# Fitting a nanobody to a response regulator

An oily protein surface with charges along its border poses two problems at once. A binder has to cover the hydrophobic side chains closely enough to displace water, while leaving the charged groups either solvated or paired. The site considered here, on a response regulator from Bacillaceae, has this mixed character. All structures and binding effects below come from computation, and none has been measured.

The target sequence, possibly one domain of the protein: MKRILIIDDEPSICASLEFALEDEYEVESTTDPDQGVQLIKESHYHLCLLDLKIGNRDGLDVLQEIKQEKPGMIVIMITPTARLNRQ

The starting nanobody (VHH): QVQLQESGGGVVGPGGSLRLACAFSGRIDENLVDAWFRQTPGEERDFVAAIKLRKERTSYGDFVEGRFTITRDNAKNTVNLQMNFLKPEDTADYYCAAIVLDIGGLEFFYWGQGTQVTVSS

Computed backbone of the complex, before any changes:
């Protein structure tokens, strides 16, 4: 079974993705991008789902760190963008 | 592509009920997962409920405490969220989302526009 790591600072998004994927994949998630990068260094994942915005961090910076550690890692950027604060 | 449209929001007194619906159009994959989230301004999204469209499993956020029920209506191609015993803290914009597992393990979030639920005394 393929292993997926989810890096997203919203626990609710992590929960929904885990539910969606758990029948087909071994799924782990973290809300801490630094922990996410460390998990990638220490374990084998087939795929990483990475939020474009992780709190105040730019997801592209996290992507850069991941690619430096494992250049062949497949990373899919996600943007769970509902309109959240219309003004 | 999947398009989503929510309906059923409104104003209700405490202890009241509302039934939200999420209508799907476009390509419907049997592996599609419908999820409901809610949000108030300035706060993070809360996970409300999800259903796998094959109707094998449902999941609920802890705050639901058995008050909400998510079901699929195959005839209307909708997913419904029955909300009972509503409390003022349930006041929020409610969003329907679809999670589609594509070929290659990719997945997409498709979002509706949101529907407001207001619970006021």

Numbering runs sequentially along each chain and follows no antibody scheme. The site centers on a target helix bearing S12, I13, S16, L17, F19, A20 and L21, flanked by acidic E10, E22 and D23. The nanobody meets it with its framework and its three binding loops, CDR1, CDR2 and CDR3. Each step makes substitutions in the parent, the best nanobody so far, and is judged against it.

## The face of the helix

Q: What does I99→R do in CDR3?

A: Predicted affinity falls sharply. The isoleucine rests against target S16, L17 and A20, whereas the arginine variant cannot be placed with confidence. A long, charged side chain probably fits poorly on this largely nonpolar patch. I99 stays.

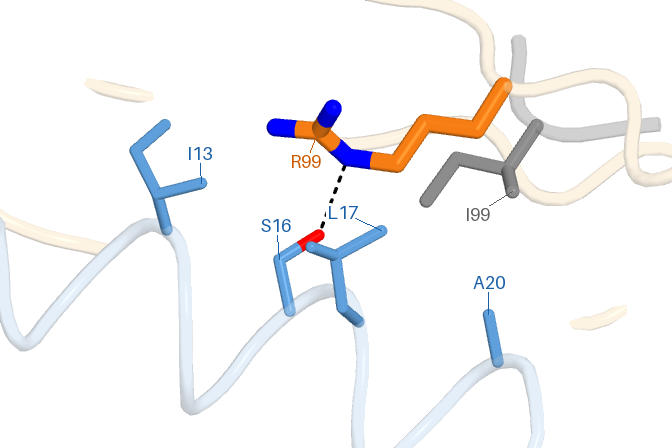
I99→R beside target I13, S16, L17 and A20, with the old side chain gray, the new one orange and target residues blue. Throughout, dashed lines are the polar contacts of just the one model drawn; the description keeps to bonds found in a majority of the models.

Q: How does F109→L, also in CDR3, fare?

A: It is far inferior by the score. The phenyl ring spans target I13, L17 and P80, and with leucine no reliable binding mode emerges. Leucine is still hydrophobic, which suggests that the ring's size and flat shape matter too. The parent keeps F109.

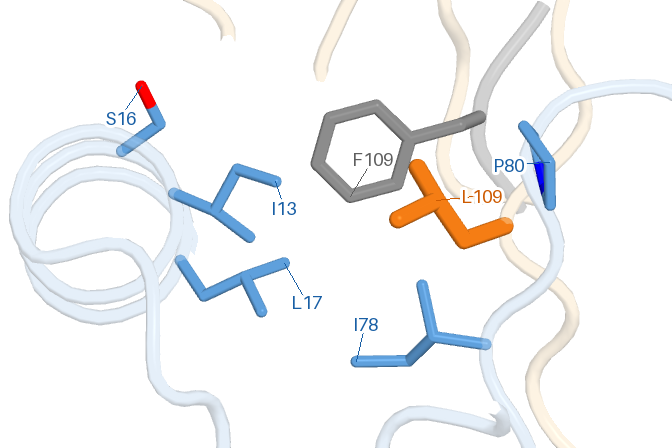
F109→L among target I13, S16, L17, I78 and P80.

Q: What about V33→W in CDR1?

A: This is predicted to weaken binding greatly. Valine sits against target F19 and A20. The tryptophan variant has no dependable placement, so crowding of the helix by its double ring is only a likely explanation. V33 is retained.

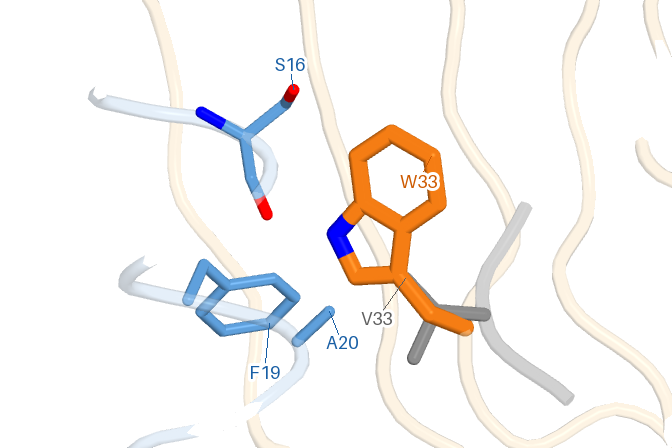
V33→W, laid onto the parent's pose, with target S16, F19 and A20.

## The acidic end of the helix

Q: What happens with R57→G in CDR2?

A: Predicted affinity rises. Arginine forms salt bridges with target E22 and D23, while glycine only grazes target F19. However, binder K52 picks up a salt bridge to target E22, and binder F108 settles onto target L49 and I78. K52 gives up its hydrogen bond to the target F19 backbone, and binder W111 leaves target I13.

Exposed salt bridges often contribute little because water competes for both partners, and removing the arginine may let the rest of the binder seat better. This variant becomes the parent.

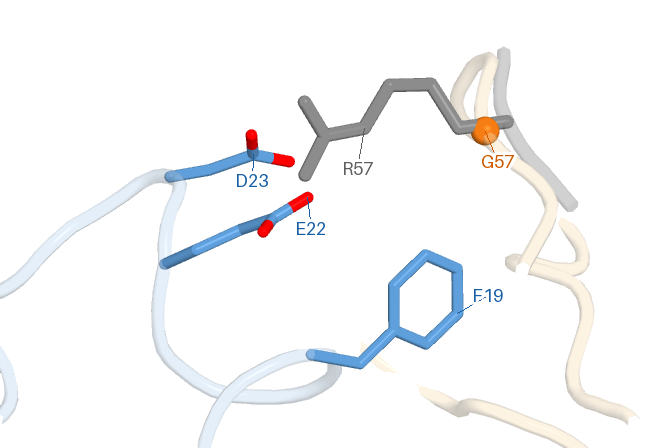
R57→G with target F19, E22 and D23.

## Along the helix

Q: What comes of S59→I + F109→Y, in CDR2 and CDR3?

A: Predicted affinity is about unchanged. Isoleucine lies against target F19, as serine does. Tyrosine keeps target I13 and L17, loses P80, and hydrogen-bonds to S16 and the I13 backbone. Meanwhile, the backbone of binder F47 loses its hydrogen bond to target S12. The effects of the two substitutions cannot be separated here, and neither is carried forward.

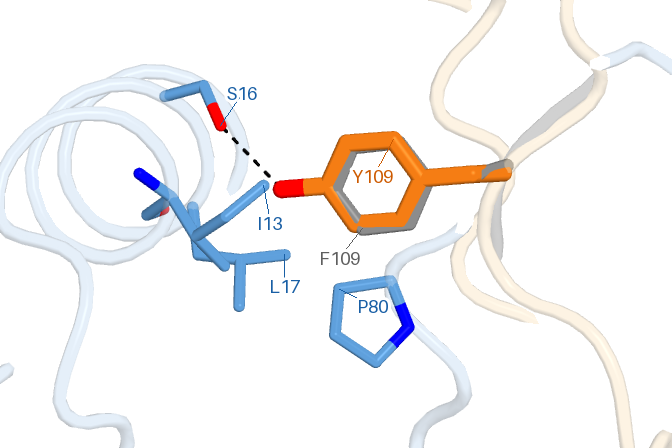
F109→Y with target I13, S16, L17 and P80.

Q: How does I99→Y compare with the parent?

A: It is computed to be strongly unfavorable. Tyrosine touches target S16 and A20, just as isoleucine does in this parent. Elsewhere, binder F108 comes off target L49 and I78, and binder F47 loses its bond to target S12. Together with the arginine result, this suggests a space too tight for larger side chains. Isoleucine remains.

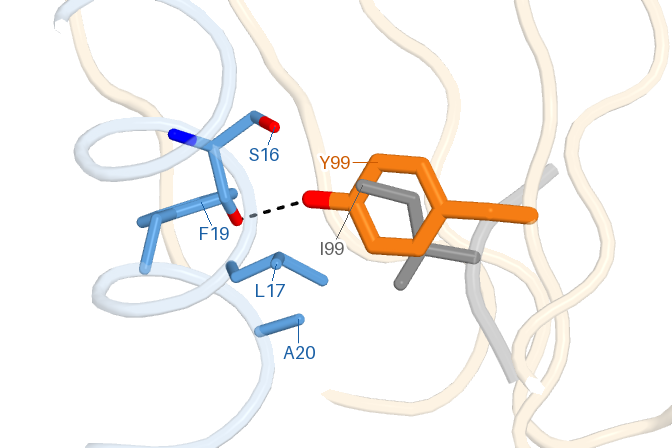
I99→Y near target S16, L17, F19 and A20.

## CDR3 and the target's strands

Q: What does I103→F do in the middle of CDR3?

A: It is predicted to strengthen binding. Isoleucine hardly reaches target Y25, but phenylalanine lies against Y25, L47 and I76. Binder L101 also gains contact with target A20. The broader ring plausibly covers a hydrophobic patch that isoleucine leaves open. F103 joins G57 in the parent.

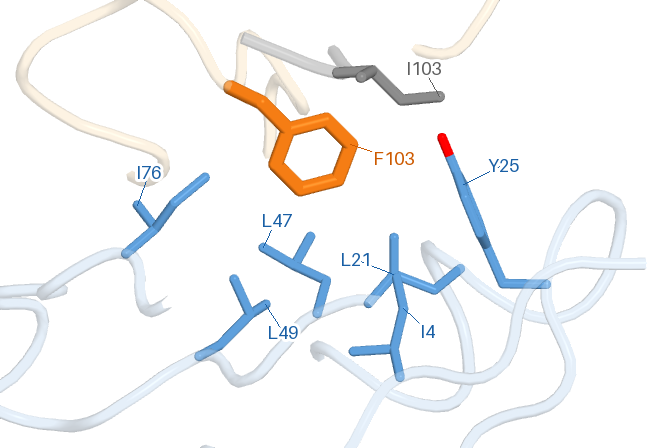
I103→F, with the old binder laid onto the new pose, among target I4, L21, Y25, L47, L49 and I76.

Q: And G105→T + L106→G, further along the loop?

A: The pair is superior by the score. Position 105 has no stable target contact before or after. L106 has none in this parent either, and its glycine replacement merely brushes target I76, M77, I78 and T79. Binder F47 gains target A15 and loses its hydrogen bond to S12.

These contacts do not readily explain the gain. A change in loop shape is possible, since glycine allows backbone angles that other residues resist. Neither substitution can be credited alone, and both enter the parent.

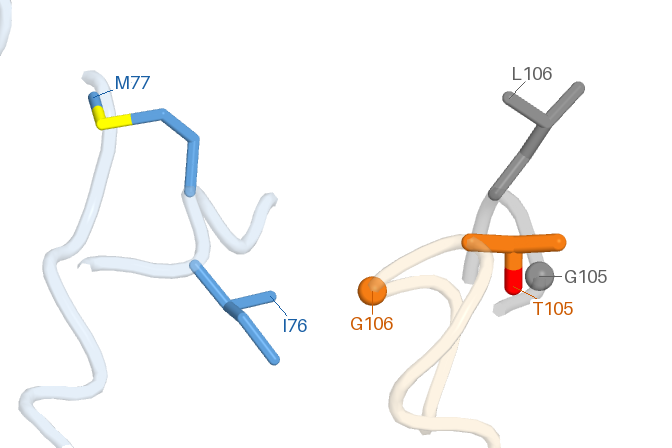
G105→T + L106→G, with the old binder laid onto the new pose, near target I76 and M77.

Q: What follows from E107→Q, which removes a CDR3 charge?

A: Predicted affinity holds about level. The glutamate has no lasting contact in this parent, and glutamine only skims target T79. Binder F47 regains its bond to target S12, while binder W111 loses target T81. The charge seems to matter little, and E107 stays.

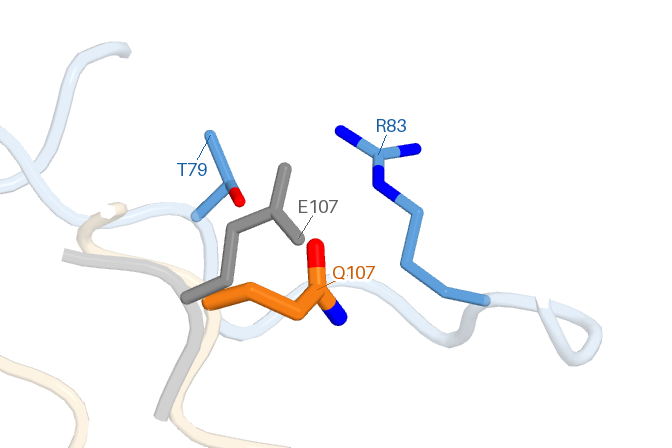
E107→Q beside target T79 and R83.

## The CDR1 flank

Q: What is the effect of I28→T?

A: It is computed to be roughly neutral, as might be expected when neither side chain engages the target. Binder F47 trades contact with target A15 for the bond to S12, and binder K55 meets target D23. The parent is unchanged.

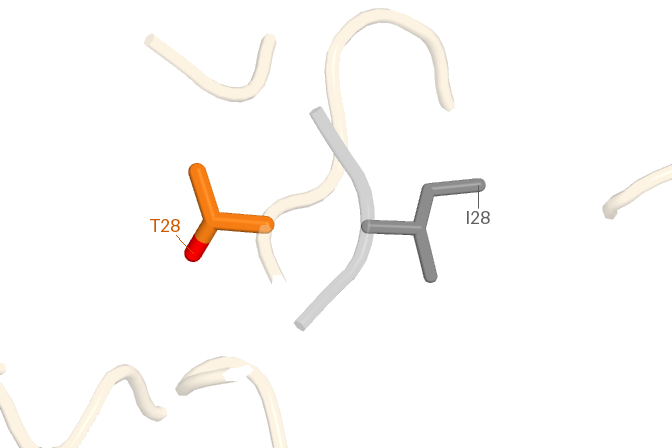
I28→T, with no target residue close enough to be drawn.

## The helix and the neighboring target loop

Q: How does F109→G turn out?

A: Predicted affinity falls steeply. The ring's packing against target I13, L17 and P80 disappears, and the glycine backbone hydrogen-bonds to target T81 instead. Other contacts shuffle: binder L101 moves from target A20 to L49, for example, and binder F103 loses target L21. The new hydrogen bonds apparently cannot replace the buried ring, and F109 stays.

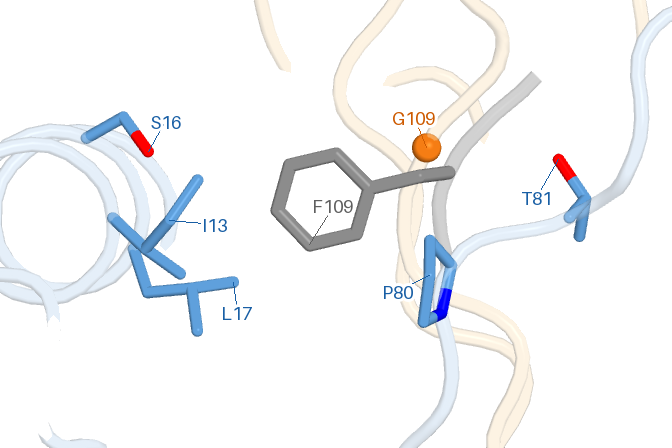
F109→G with target I13, S16, L17, P80 and T81.

Q: What does F109→Y do on its own?

A: It is about equal to the parent by the score. Tyrosine preserves the packing against target I13, L17 and P80 and adds a hydrogen bond to S16, while binder W111 loses target T81. The new bond may only repay the cost of taking the hydroxyl out of water. Set beside leucine and glycine, this points to a need for an aromatic ring. Phenylalanine is kept.

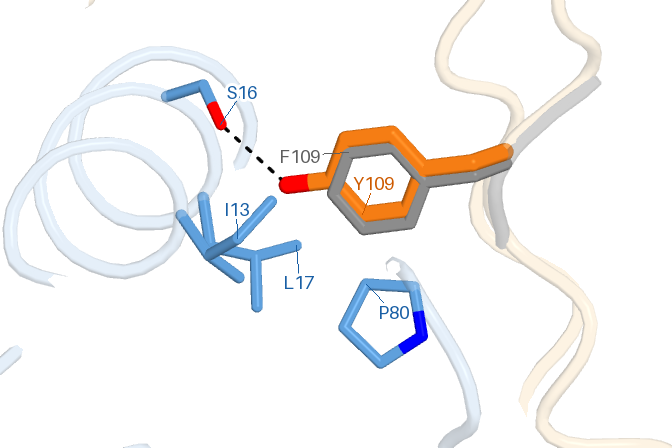
F109→Y alongside target I13, S16, L17 and P80.

Q: What about A50→W in CDR2?

A: This is computed to be highly unfavorable. Alanine tucks against target F19, whereas tryptophan lies on target S16 and hydrogen-bonds to its backbone. The nanobody shifts, pulling its F37 off target S16 and its F47 off target S12 and A15. The bulky ring probably wedges the framework away from the helix. A50 remains.

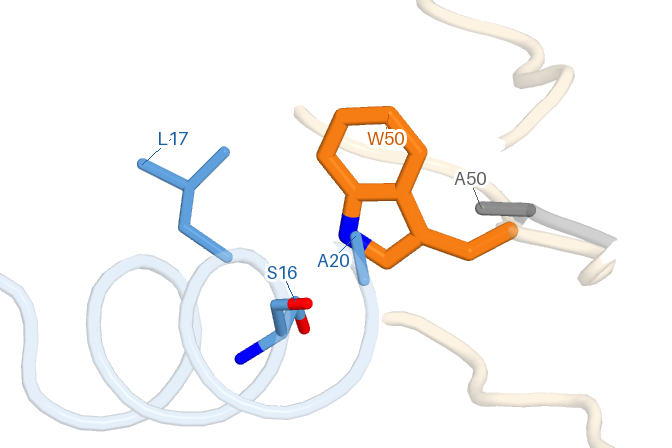
A50→W, with the old binder laid onto the new pose, near target S16, L17 and A20.

## The rim of the interface

Q: What happens when Y110→E adds a charge to CDR3?

A: Predicted binding barely moves. Neither residue holds a steady contact with the target, which probably explains the tolerance. Binder W111 exchanges target T81 and A82 for I13, and binder F47 recovers its bond to target S12. The substitution is not adopted.

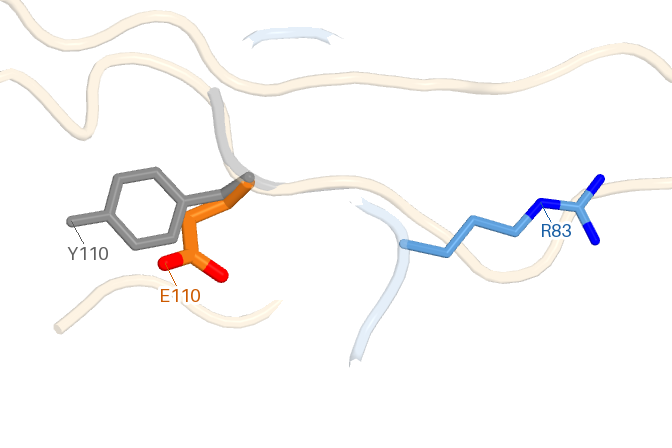
Y110→E beside target R83.

Q: How does E30→S + E107→Q, in CDR1 and CDR3, compare?

A: The pair is computed to make little difference. Position 30 has no stable contact either way, and Q107 again just brushes target T79. Binder K55 gains target D23, while binder F47, L101 and F103 lose target A15, A20 and L21, respectively. Contacts can evidently come and go without changing the overall prediction. Both glutamates stay.

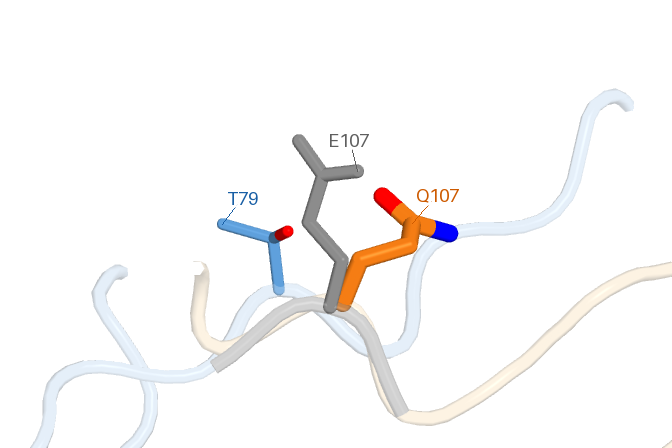
E107→Q near target T79.

## CDR2 beside target F19

Q: What does T58→D do?

A: Predicted affinity stays about the same. Threonine and aspartate both touch target F19 only lightly, and binder W111 adds contact with target I13. The new charge presumably remains in water. The parent retains T58.

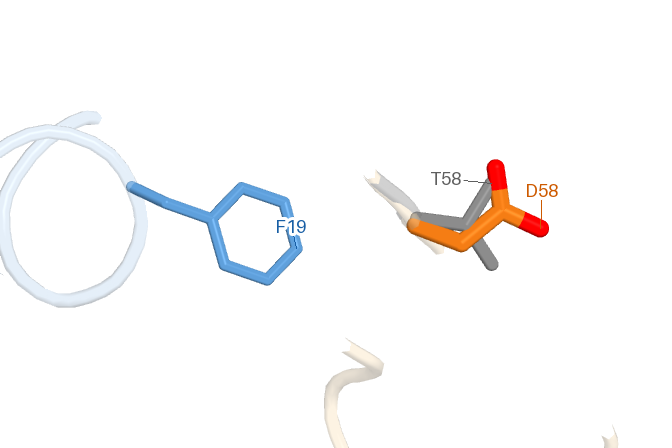
T58→D with target F19.

Q: And G57→Y, next door?

A: It is predicted to weaken binding. Despite its size, tyrosine grazes target F19 just as glycine does. Binder K52 regains its hydrogen bond to that residue's backbone, but binder F47 and W111 lose target A15 and T81, respectively. Glycine outperforms both arginine and tyrosine, suggesting that small size or backbone freedom helps here. G57 stays.

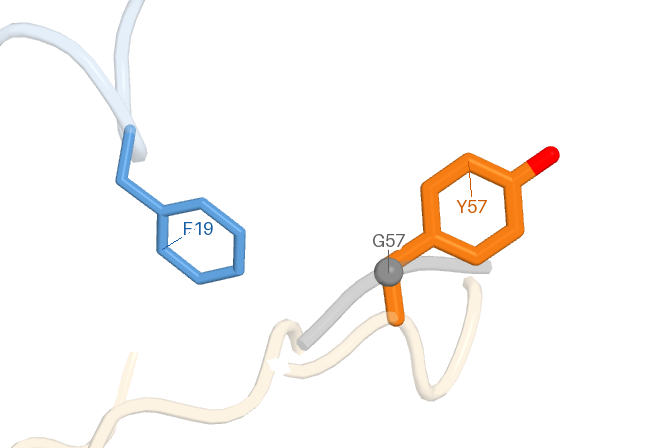
G57→Y with target F19.

## What this target wants from a binder

The best design carries R57→G + I103→F + G105→T + L106→G. It is far superior to the starting nanobody by the score, and its interface is predicted with confidence.

Its sequence: QVQLQESGGGVVGPGGSLRLACAFSGRIDENLVDAWFRQTPGEERDFVAAIKLRKEGTSYGDFVEGRFTITRDNAKNTVNLQMNFLKPEDTADYYCAAIVLDFGTGEFFYWGQGTQVTVSS

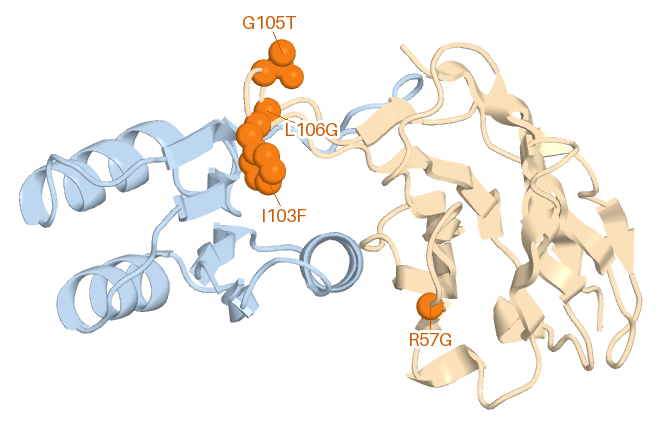
The final complex, with the target pale blue, the binder pale orange and side chains that differ from the start as orange spheres.

The predictions favor compact, nonpolar side chains where the binder presses on the helix. Binder V33, A50 and I99 together cover target S16, F19 and A20, and every larger replacement tried is strongly unfavorable.

Aromatic rings are favored on the broader hydrophobic surface alongside. Binder F103 covers target L21, Y25, L47, L49 and I76, while binder F108 meets target L17, L49 and I78. At binder position 109, phenylalanine and tyrosine serve about equally against target I13, L17 and P80.

In the model, framework F37, F47 and W111 extend the packing, and positive charges meet the acidic borders: binder R45 pairs with target E10, and binder K52 with target E22 and D23. These positions, like F108, are never varied, so their roles rest on contacts alone.

The predictions also favor glycine at binder position 57 and the T105 and G106 pair, and are largely indifferent to the substitutions tried at 28, 30, 58, 59, 107 and 110. They argue against adding bulk at 33, 50, 57 or 99, placing arginine on the helix's nonpolar face, or removing the ring at 109.